The antibody covers one mostly helical face of the TrfB transcriptional repressor protein domain-containing protein from Pseudomonadota, along with the loops beside it. All structures and binding outcomes described here were computed by a prediction model; none was measured. HC is the heavy-chain variable domain and LC the light-chain variable domain, each numbered sequentially from its first residue.

Target: MQPLADMYRLPEEDFIRVADQTRMKERSLQVAREVLVEGRGLSEVGERHGMKRQQVLAIRNRFFAEYLQSSMFPPKWVRATVCAPQDLLEKFMVEVEQERIKYFSQKEG

Starting antibody: VH: QVQLVQSGAEVKKPGASVKVSCKASGYGFDKRLIHWVRQAPGQRPEWMGWIFPVFNLTKYSQKFQDRVNLTRDTSASTVFMELINLRFEDTAIYYCIRLPDVVPWGQGTLVTVSS VL: EIVLTQSPLSLPVTLGQPASISCRSSQDLLFSYGIYLLNWFQQRPGQSPRRLIYKATNRDSGVPDRFSGSGSGTDFTLRISRVEAEDIGVYYCMQDLSLTFTFGQGTRLEIK

Here is the predicted structure of the unmutated complex.
Amino acid sequence: MQPLADMYRLPEEDFIRVADQTRMKERSLQVAREVLVEGRGLSEVGERHGMKRQQVLAIRNRFFAEYLQSSMFPPKWVRATVCAPQDLLEKFMVEVEQERIKYFSQKEG
Amino acid sequence: QVQLVQSGAEVKKPGASVKVSCKASGYGFDKRLIHWVRQAPGQRPEWMGWIFPVFNLTKYSQKFQDRVNLTRDTSASTVFMELINLRFEDTAIYYCIRLPDVVPWGQGTLVTVSS
Amino acid sequence: EIVLTQSPLSLPVTLGQPASISCRSSQDLLFSYGIYLLNWFQQRPGQSPRRLIYKATNRDSGVPDRFSGSGSGTDFTLRISRVEAEDIGVYYCMQDLSLTFTFGQGTRLEIK
């Protein structure tokens, strides 16, 4: 089971858009893609690229931080896929959007 | 600052193919998307596909997917657009472009299809 | 596929007068809070298209301040506060919310 990996998953198009803009090197981009798009485990990707698990984690975190910044999400936000009652999801999404607005309004008005 | 330089104009017969090059300079081309767009006379620009050289990934317009092939040569910082089975309606100026940054379109390559 | 529809398709104007061009999208172009990925291009006769506006409202480098963009959601407008002779050409809206971007039909700006 990969609940933390799912929280950091990116659709391919979102990944490509960030990858086009980042200064990260090709090897780091390959590692990030395997984790964030393909959903591979951190240790598995580390073995494939001759890296320790913590190095892979650092690459994933760096890429995801650039995704959050370039997509106007607050830092340390995560993604998740949920199946839940529609009315609950609608209320939750309103609250999430209010938090995004609050963060960016305080930062620059 | 990225500059995109394309190969020169071509005249082709129906049924032939054309391969247009686009050389990037001043920036690592293997890290950036290159889009291909064409504009036939009097028409709006039309997206054909993109290539992301880092991953050798491509995506094609459904209209062109059976006839277009995008490739790369990382040693020459160049991407190529090949269009096969040319028709008269393929007469157009073909551009390579980078959209996420400041947009210098390539200078364009006129491909004329005539008998 | 995201379809962009421009209005009008032909726009005769008098020099020195304002001009407005509308672009309507088949889908909301919201990328993130406050950011809409709608661009405006100018194509002068015999030239390749040149970007004027990006992210709906931002003027590109070197674009005169008489050009401005506005709008949100599915409805966007390019305004020229005072039309000059050099502004003759075709104007296109374009979306890059999807990496499979599309253009509007174009609006031909002509001097009366």

The target surface has a greasy strip, formed by Phe15, Ile16, Ala19 and Leu29, edged by charged residues: Glu13, Arg17, Asp20, Glu26 and Arg33. In the starting model, HC lay along the strip, with Phe52 and Phe55 against it and Arg32 and Leu33 at Asp20. LC covered the other side. Its Leu99 sat by Glu13, Ile16 and Arg17, while Phe31, Ser32, Tyr33 and Ile35 faced Ser71, Met72, Arg100 and Ile101.

### Trial 1: LC I35L + S98K

Ile35, in CDR-L1, packed on target Met72. Ser98, in CDR-L3, only grazed Glu13 and Arg17. Per the model, I35L + S98K probably boosts affinity for the target, and this variant became the running best. Leu35 still packed on Met72, joined there by LC Tyr33, and Lys98 stayed at the fringe. Lysine's positive charge may have suited Glu13, but the contacts show no clear cause.

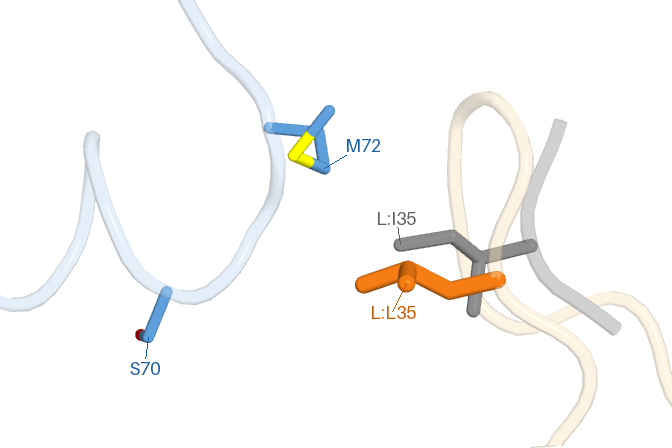
LC I35L beside target Ser70 and Met72, with the old side chain in gray, the new one in orange and the target's residues in blue. Throughout, dashed lines are the polar contacts of just the one model drawn; the description keeps to bonds found in a majority of the models.

### Trial 2: HC P100R + LC K98H

HC Pro100, in CDR-H3, sat near Asp20 without a firm contact, and LC Lys98 lay loosely by Glu13 and Arg17. For this variant, the predicted binding affinity improved, and it became the running best. Arg100 formed a salt bridge with Asp20 and a hydrogen bond to Gln21, while His98 hydrogen-bonded to Glu13 and packed on it. The likely gain was firmer polar contact with two acidic residues, though the two mutations were not separated.

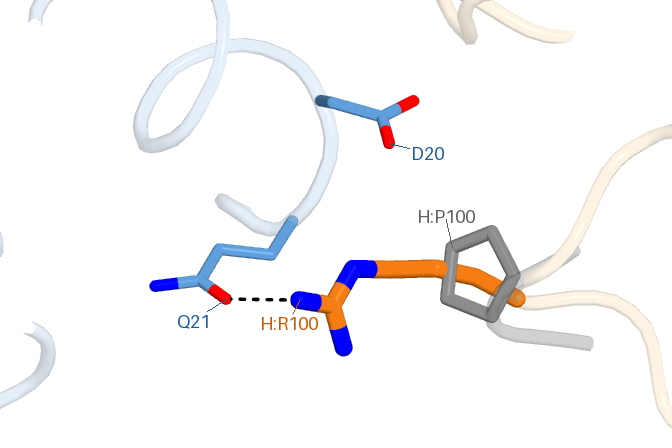
HC P100R beside target Asp20 and Gln21.

### Trial 3: HC R32Q + L33W

Both residues lie in CDR-H1. The side chain of Arg32 hydrogen-bonded to the backbone of Asp20 and Thr22. Leu33 packed on Ile16 and Asp20, and its own backbone hydrogen-bonded to Asp20. Regarding the target, the variant was predicted to be a far worse binder than the running best, which stayed in place. The model settled on no reliable position for Gln32 or Trp33. Tryptophan's bulk may have been hard to fit here, but the pair cannot be untangled.

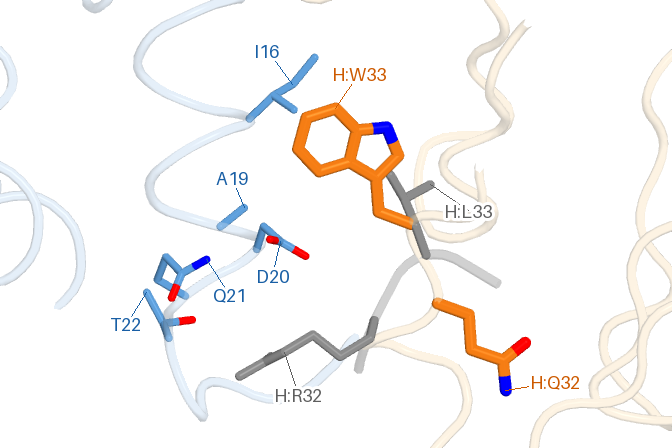
HC R32Q and L33W, with target Ile16, Ala19, Asp20, Gln21 and Thr22.

### Trial 4: LC Y33T + H98Y

Tyr33 packed on Met72, Arg100, Ile101 and Phe104; His98 held Glu13. When Y33T + H98Y was modeled, the complex with the target was predicted to be destabilized, and the running best was kept. Thr33 reached only Arg100, and Tyr98 packed on Glu13 without the hydrogen bond. LC Ser32 also lost its bond to Arg100. The small threonine probably gave up much of the tyrosine's greasy contact.

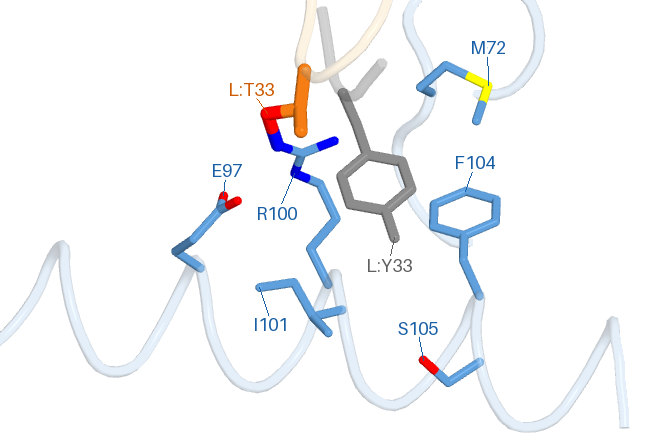
LC Y33T, with target Met72, Glu97, Arg100, Ile101, Phe104 and Ser105.

### Trial 5: HC R100P + LC H98S

These mutations returned both positions to their starting residues. Arg100 had the salt bridge with Asp20 and the bond to Gln21; His98 had its contacts with Glu13. Per the model, R100P + H98S probably lowers affinity for the target by a wide margin, so the running best stood. Pro100 kept only packing on Gln21, and Ser98 fell back to loose proximity. Backbone hydrogen bonds from LC Asp96 to Arg17 and from LC Leu99 to Glu13 appeared, evidently without making up for the lost side-chain contacts.

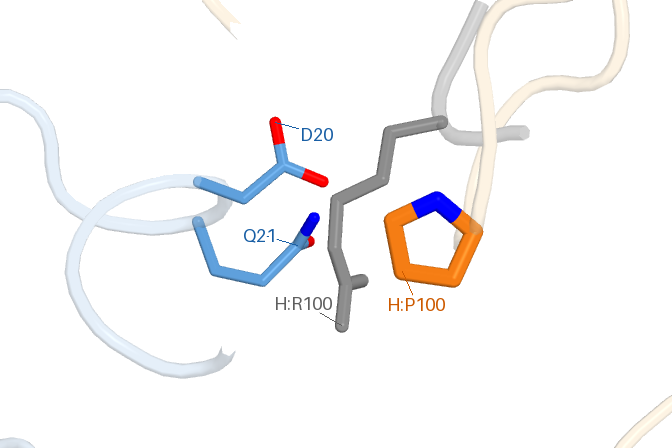
HC R100P, with target Asp20 and Gln21 and the old binder laid onto the new pose.

### Trial 6: HC R32A + LC Y33K

Arg32 bonded to the backbone of Asp20 and Thr22, and Tyr33 lay over Met72, Arg100, Ile101 and Phe104. For this variant, the predicted binding affinity declined sharply, and the running best was unchanged. Ala32 hardly met Asp20, and Lys33 packed only on Phe104. Alanine cannot replace arginine's side-chain hydrogen bonds, and lysine places a positive charge near Arg100; either could have contributed.

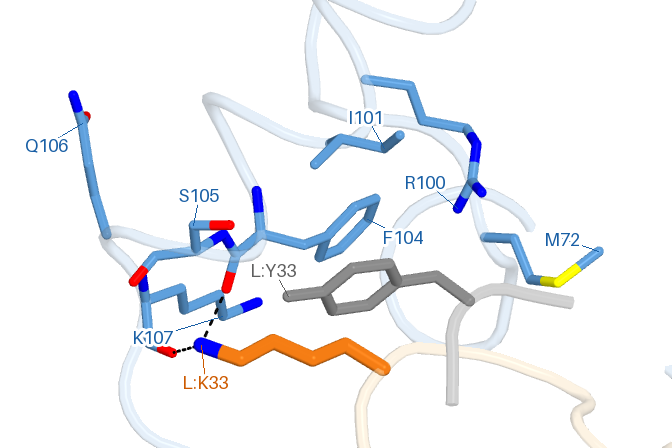
LC Y33K, with target Met72, Arg100, Ile101, Phe104, Ser105, Gln106 and Lys107.

### Trial 7: HC V54L + LC F31T

Val54, in CDR-H2, packed on Glu26. Phe31, in CDR-L1, packed on Arg17 and Ser71. Regarding the target, the variant was predicted to be about as good a binder as the running best, which was retained. Leu54 touched Leu29 as well as Glu26, while Thr31 made no lasting contact. HC Arg100 lost its salt bridge with Asp20, and HC Lys31 gained one with Glu26. Added greasy contact from leucine may have offset the lost phenylalanine.

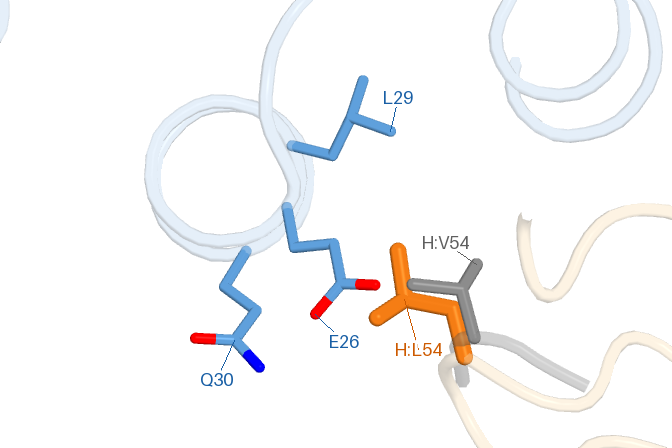
HC V54L, with target Glu26, Leu29 and Gln30 and the old binder laid onto the new pose.

### Trial 8: HC K31Q + F52R

Lys31 packed on Lys25, Glu26 and Leu29. Phe52, in CDR-H2, packed on Ile16 and Ala19. When K31Q + F52R was modeled, the complex with the target was predicted to be strongly destabilized, and the running best remained. Neither new side chain had a dependable position. A charged arginine is probably a poor substitute for phenylalanine against such a greasy patch.

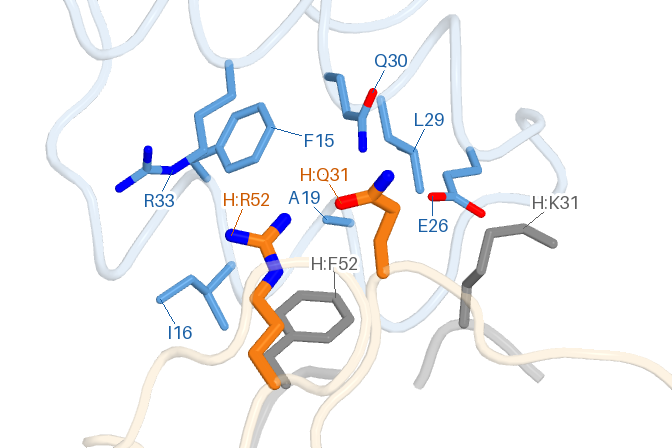
HC K31Q and F52R laid onto the earlier design's pose, near target Phe15, Ile16, Ala19, Glu26, Leu29, Gln30 and Arg33.

### Trial 9: LC L97Y + L99F

Both residues lie in CDR-L3. The backbone of Leu97 hydrogen-bonded to Arg17, and Leu99 packed on Glu13, Ile16 and Arg17. Per the model, L97Y + L99F probably lowers affinity for the target, and the running best held. Tyr97 had no steady contact, and Phe99 no longer packed on Glu13. The larger aromatic side chains may have disturbed this closely packed loop.

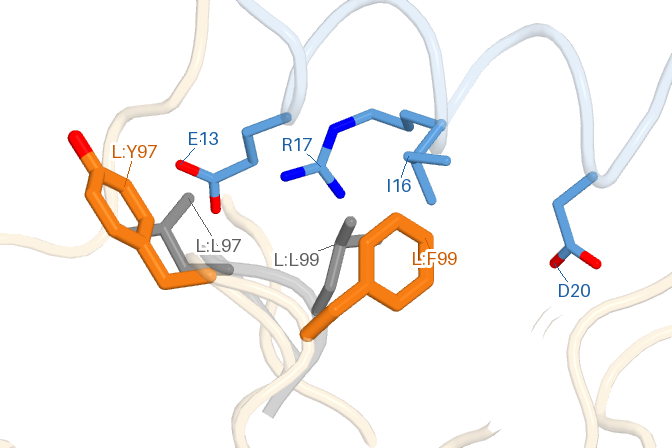
LC L97Y and L99F, with target Glu13, Ile16, Arg17 and Asp20.

### Trial 10: HC K31L + F55L

Lys31 packed on Lys25, Glu26 and Leu29, and Phe55 on Phe15, Leu29, Gln30 and Arg33. For this variant, the predicted binding affinity held roughly steady, and the running best was not replaced. Leu31 made no steady contact, while Leu55 kept all its predecessor's neighbors except Arg33, which HC Leu57 now touched. Leucine is still greasy, which probably let it serve at position 55.

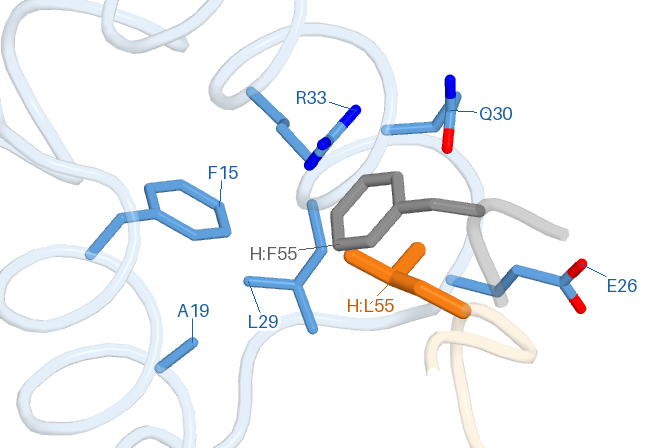
HC F55L, with target Phe15, Ala19, Glu26, Leu29, Gln30 and Arg33.

### Trial 11: HC L57M + LC S32A

Leu57, in CDR-H2, passed close to Glu12, Ile16 and Arg33. The side chain of Ser32, in CDR-L1, hydrogen-bonded to the backbone of Ser71 and to Arg100. Regarding the target, the variant was predicted to be a far worse binder than the running best, which stayed. Met57 packed on Glu12, but Ala32 had only faint contact with Ser71 and Arg100. Alanine lacks the hydroxyl needed for those bonds, a plausible source of the loss.

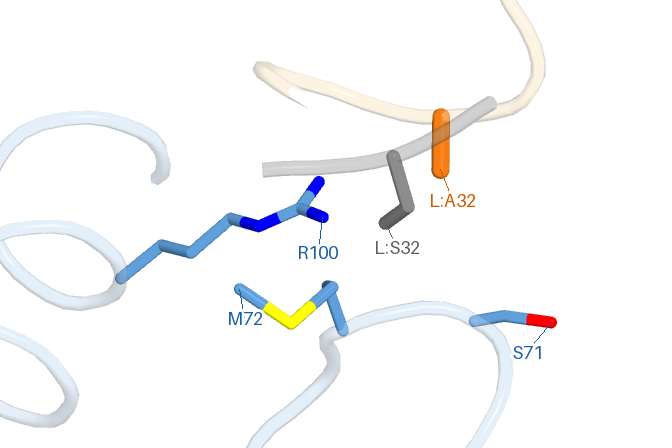
LC S32A, with target Ser71, Met72 and Arg100.

### Trial 12: HC R32I + LC H98Y

Arg32 held the backbone of Asp20 and Thr22, and His98 held Glu13. When R32I + H98Y was modeled, the complex with the target was predicted to be strongly destabilized, leaving the running best as it was. Ile32 and Tyr98 made only marginal contact. New salt bridges from HC Lys59 to Glu13 and HC Arg98 to Asp20 did not rescue the design. Isoleucine cannot form the arginine's hydrogen bonds, which likely mattered.

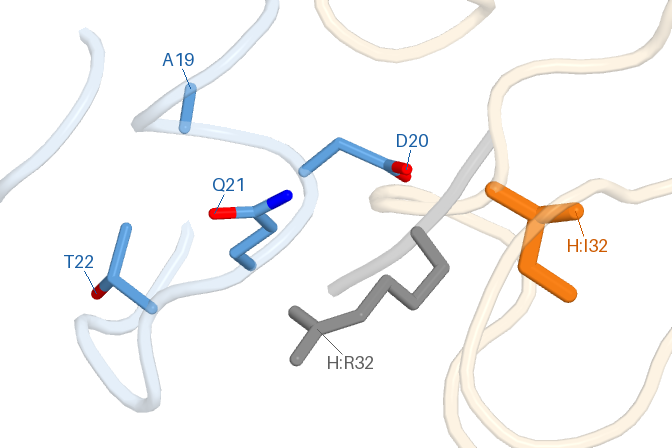
HC R32I, with target Ala19, Asp20, Gln21 and Thr22.

### Trial 13: HC F52R + LC L99P

Phe52 packed on Ile16 and Ala19; Leu99 packed on Glu13, Ile16 and Arg17. Per the model, F52R + L99P probably lowers affinity for the target by a large amount, and the running best was kept. Neither replacement could be placed reliably. Both mutations removed greasy side chains that met at Ile16, which may explain the damage.

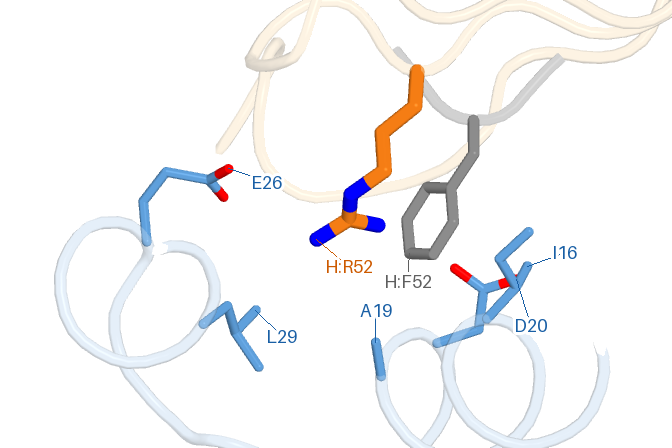
HC F52R, with target Ile16, Ala19, Asp20, Glu26 and Leu29.

### Trial 14: HC R32V + LC S32F

HC Arg32 bonded to the backbone of Asp20 and Thr22, and LC Ser32 to Arg100 and the backbone of Ser71. For this variant, the predicted binding affinity declined sharply, and the running best stood. Val32 only skirted Asp20. Phe32 packed broadly, on Ser71, Met72, Phe73 and Arg100, but made no hydrogen bond. More greasy contact apparently did not repay the polar contacts lost on both chains.

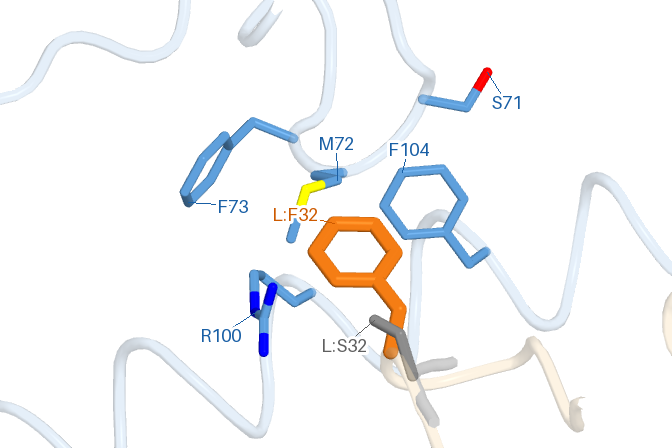
LC S32F, with target Ser71, Met72, Phe73, Arg100 and Phe104.

### Trial 15: HC F55M + LC L99M

Phe55 packed on Phe15, Leu29, Gln30 and Arg33, and Leu99 on Glu13, Ile16 and Arg17. Regarding the target, the variant was predicted to be a worse binder than the running best, which was retained. Both methionines kept the same neighbors as the residues they replaced. HC Arg32 did lose its packing on Asp20 and its bond to that residue's backbone, but the contacts do not show why.

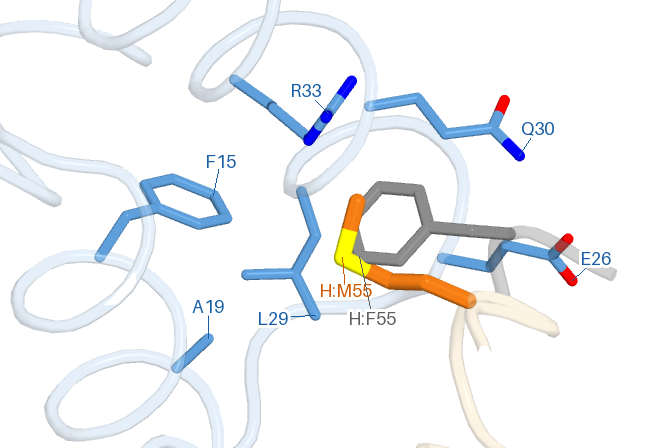
HC F55M, with target Phe15, Ala19, Glu26, Leu29, Gln30 and Arg33.

### Trial 16: HC L57M + LC F31W

Leu57 skimmed Glu12, Ile16 and Arg33, and Phe31 packed on Arg17 and Ser71. When L57M + F31W was modeled, the complex with the target was predicted to be essentially unaffected, and the running best remained. Met57 packed on Glu12 and Ile16, and Trp31 on Asp14 and Arg17. The salt bridge from HC Arg100 to Asp20 and the bond from LC Ser32 to Arg100 both disappeared. Tryptophan probably sufficed as another large aromatic against Arg17.

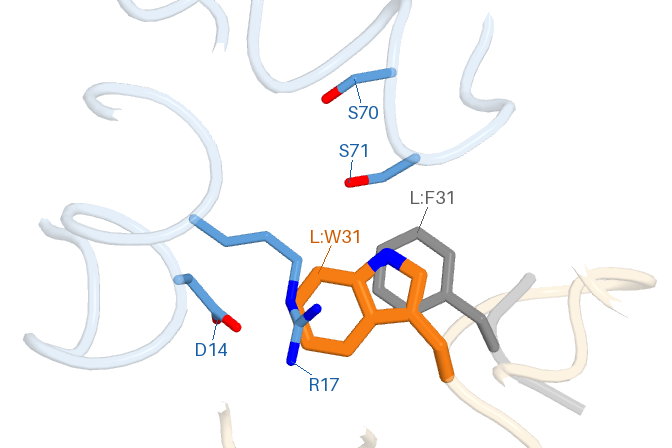
LC F31W, with target Asp14, Arg17, Ser70 and Ser71.

### Trial 17: HC K31N + L33I

Lys31 packed on Lys25, Glu26 and Leu29. Leu33 packed on Ile16 and Asp20, with its backbone bonded to Asp20. Per the model, K31N + L33I probably boosts affinity for the target, and this variant became the running best. Asn31 just brushed Glu26, while Ile33 kept the backbone bond and its packing on Asp20. HC Arg32 now bonded to the backbone of Ala19 and Met24, and HC Val54 also met Leu29. Since Arg100 lost its salt bridge, the contacts give no simple explanation.

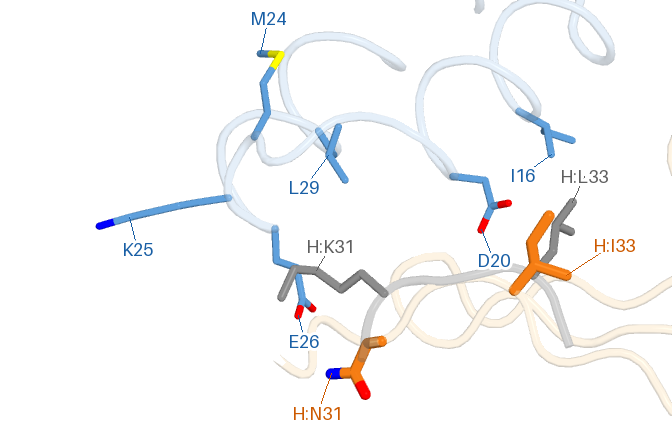
HC K31N and L33I, with target Ile16, Asp20, Met24, Lys25, Glu26 and Leu29.

### The best design

The variant from Trial 17 finished as the overall best, predicted to bind far better than the starting antibody. It carried K31N, L33I and P100R in HC, and I35L and S98H in LC.

Final antibody: VH: QVQLVQSGAEVKKPGASVKVSCKASGYGFDNRIIHWVRQAPGQRPEWMGWIFPVFNLTKYSQKFQDRVNLTRDTSASTVFMELINLRFEDTAIYYCIRLRDVVPWGQGTLVTVSS VL: EIVLTQSPLSLPVTLGQPASISCRSSQDLLFSYGLYLLNWFQQRPGQSPRRLIYKATNRDSGVPDRFSGSGSGTDFTLRISRVEAEDIGVYYCMQDLHLTFTFGQGTRLEIK

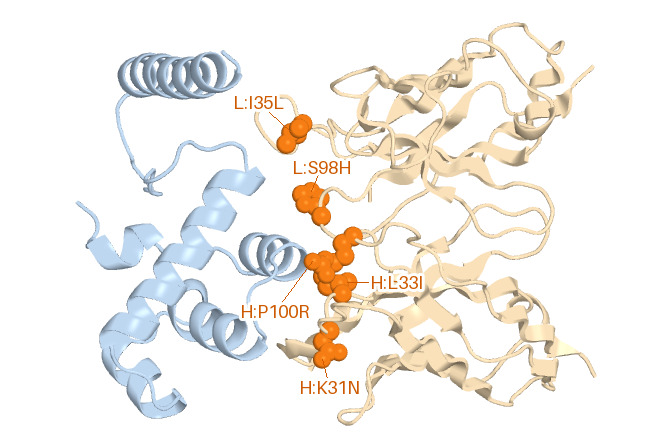
The whole final complex, with the target in pale blue, the binder in pale orange and the side chains that differ from the start as orange spheres.

### What this target wants from a binder

The predictions favor a greasy HC core. Phe52 should stay aromatic, since arginine there accompanied a large loss twice. Position 55 accepted leucine in one pairing, whereas methionine came with a loss in another.

HC Arg32 should stay: glutamine, alanine, isoleucine and valine all coincided with large losses, though always beside a second mutation. At position 33, isoleucine fit the best design and tryptophan appeared in a failed pair. Position 31 did not need its lysine. Arg100 is favored over proline, but its salt bridge with Asp20 seems dispensable, since designs without it held level or improved.

On LC, Ser32 should keep its small hydroxyl side chain, with the bond to Ser71 seeming to matter more than the one to Arg100. The predictions also favor an aromatic Tyr33, a greasy residue at 35 facing Met72, His98 at Glu13, and Leu99 unchanged. Position 31 is forgiving. Above all, avoid charge against the Ile16 and Ala19 patch, and avoid trading the hydrogen bonds of HC Arg32 or LC Ser32 for purely greasy contact.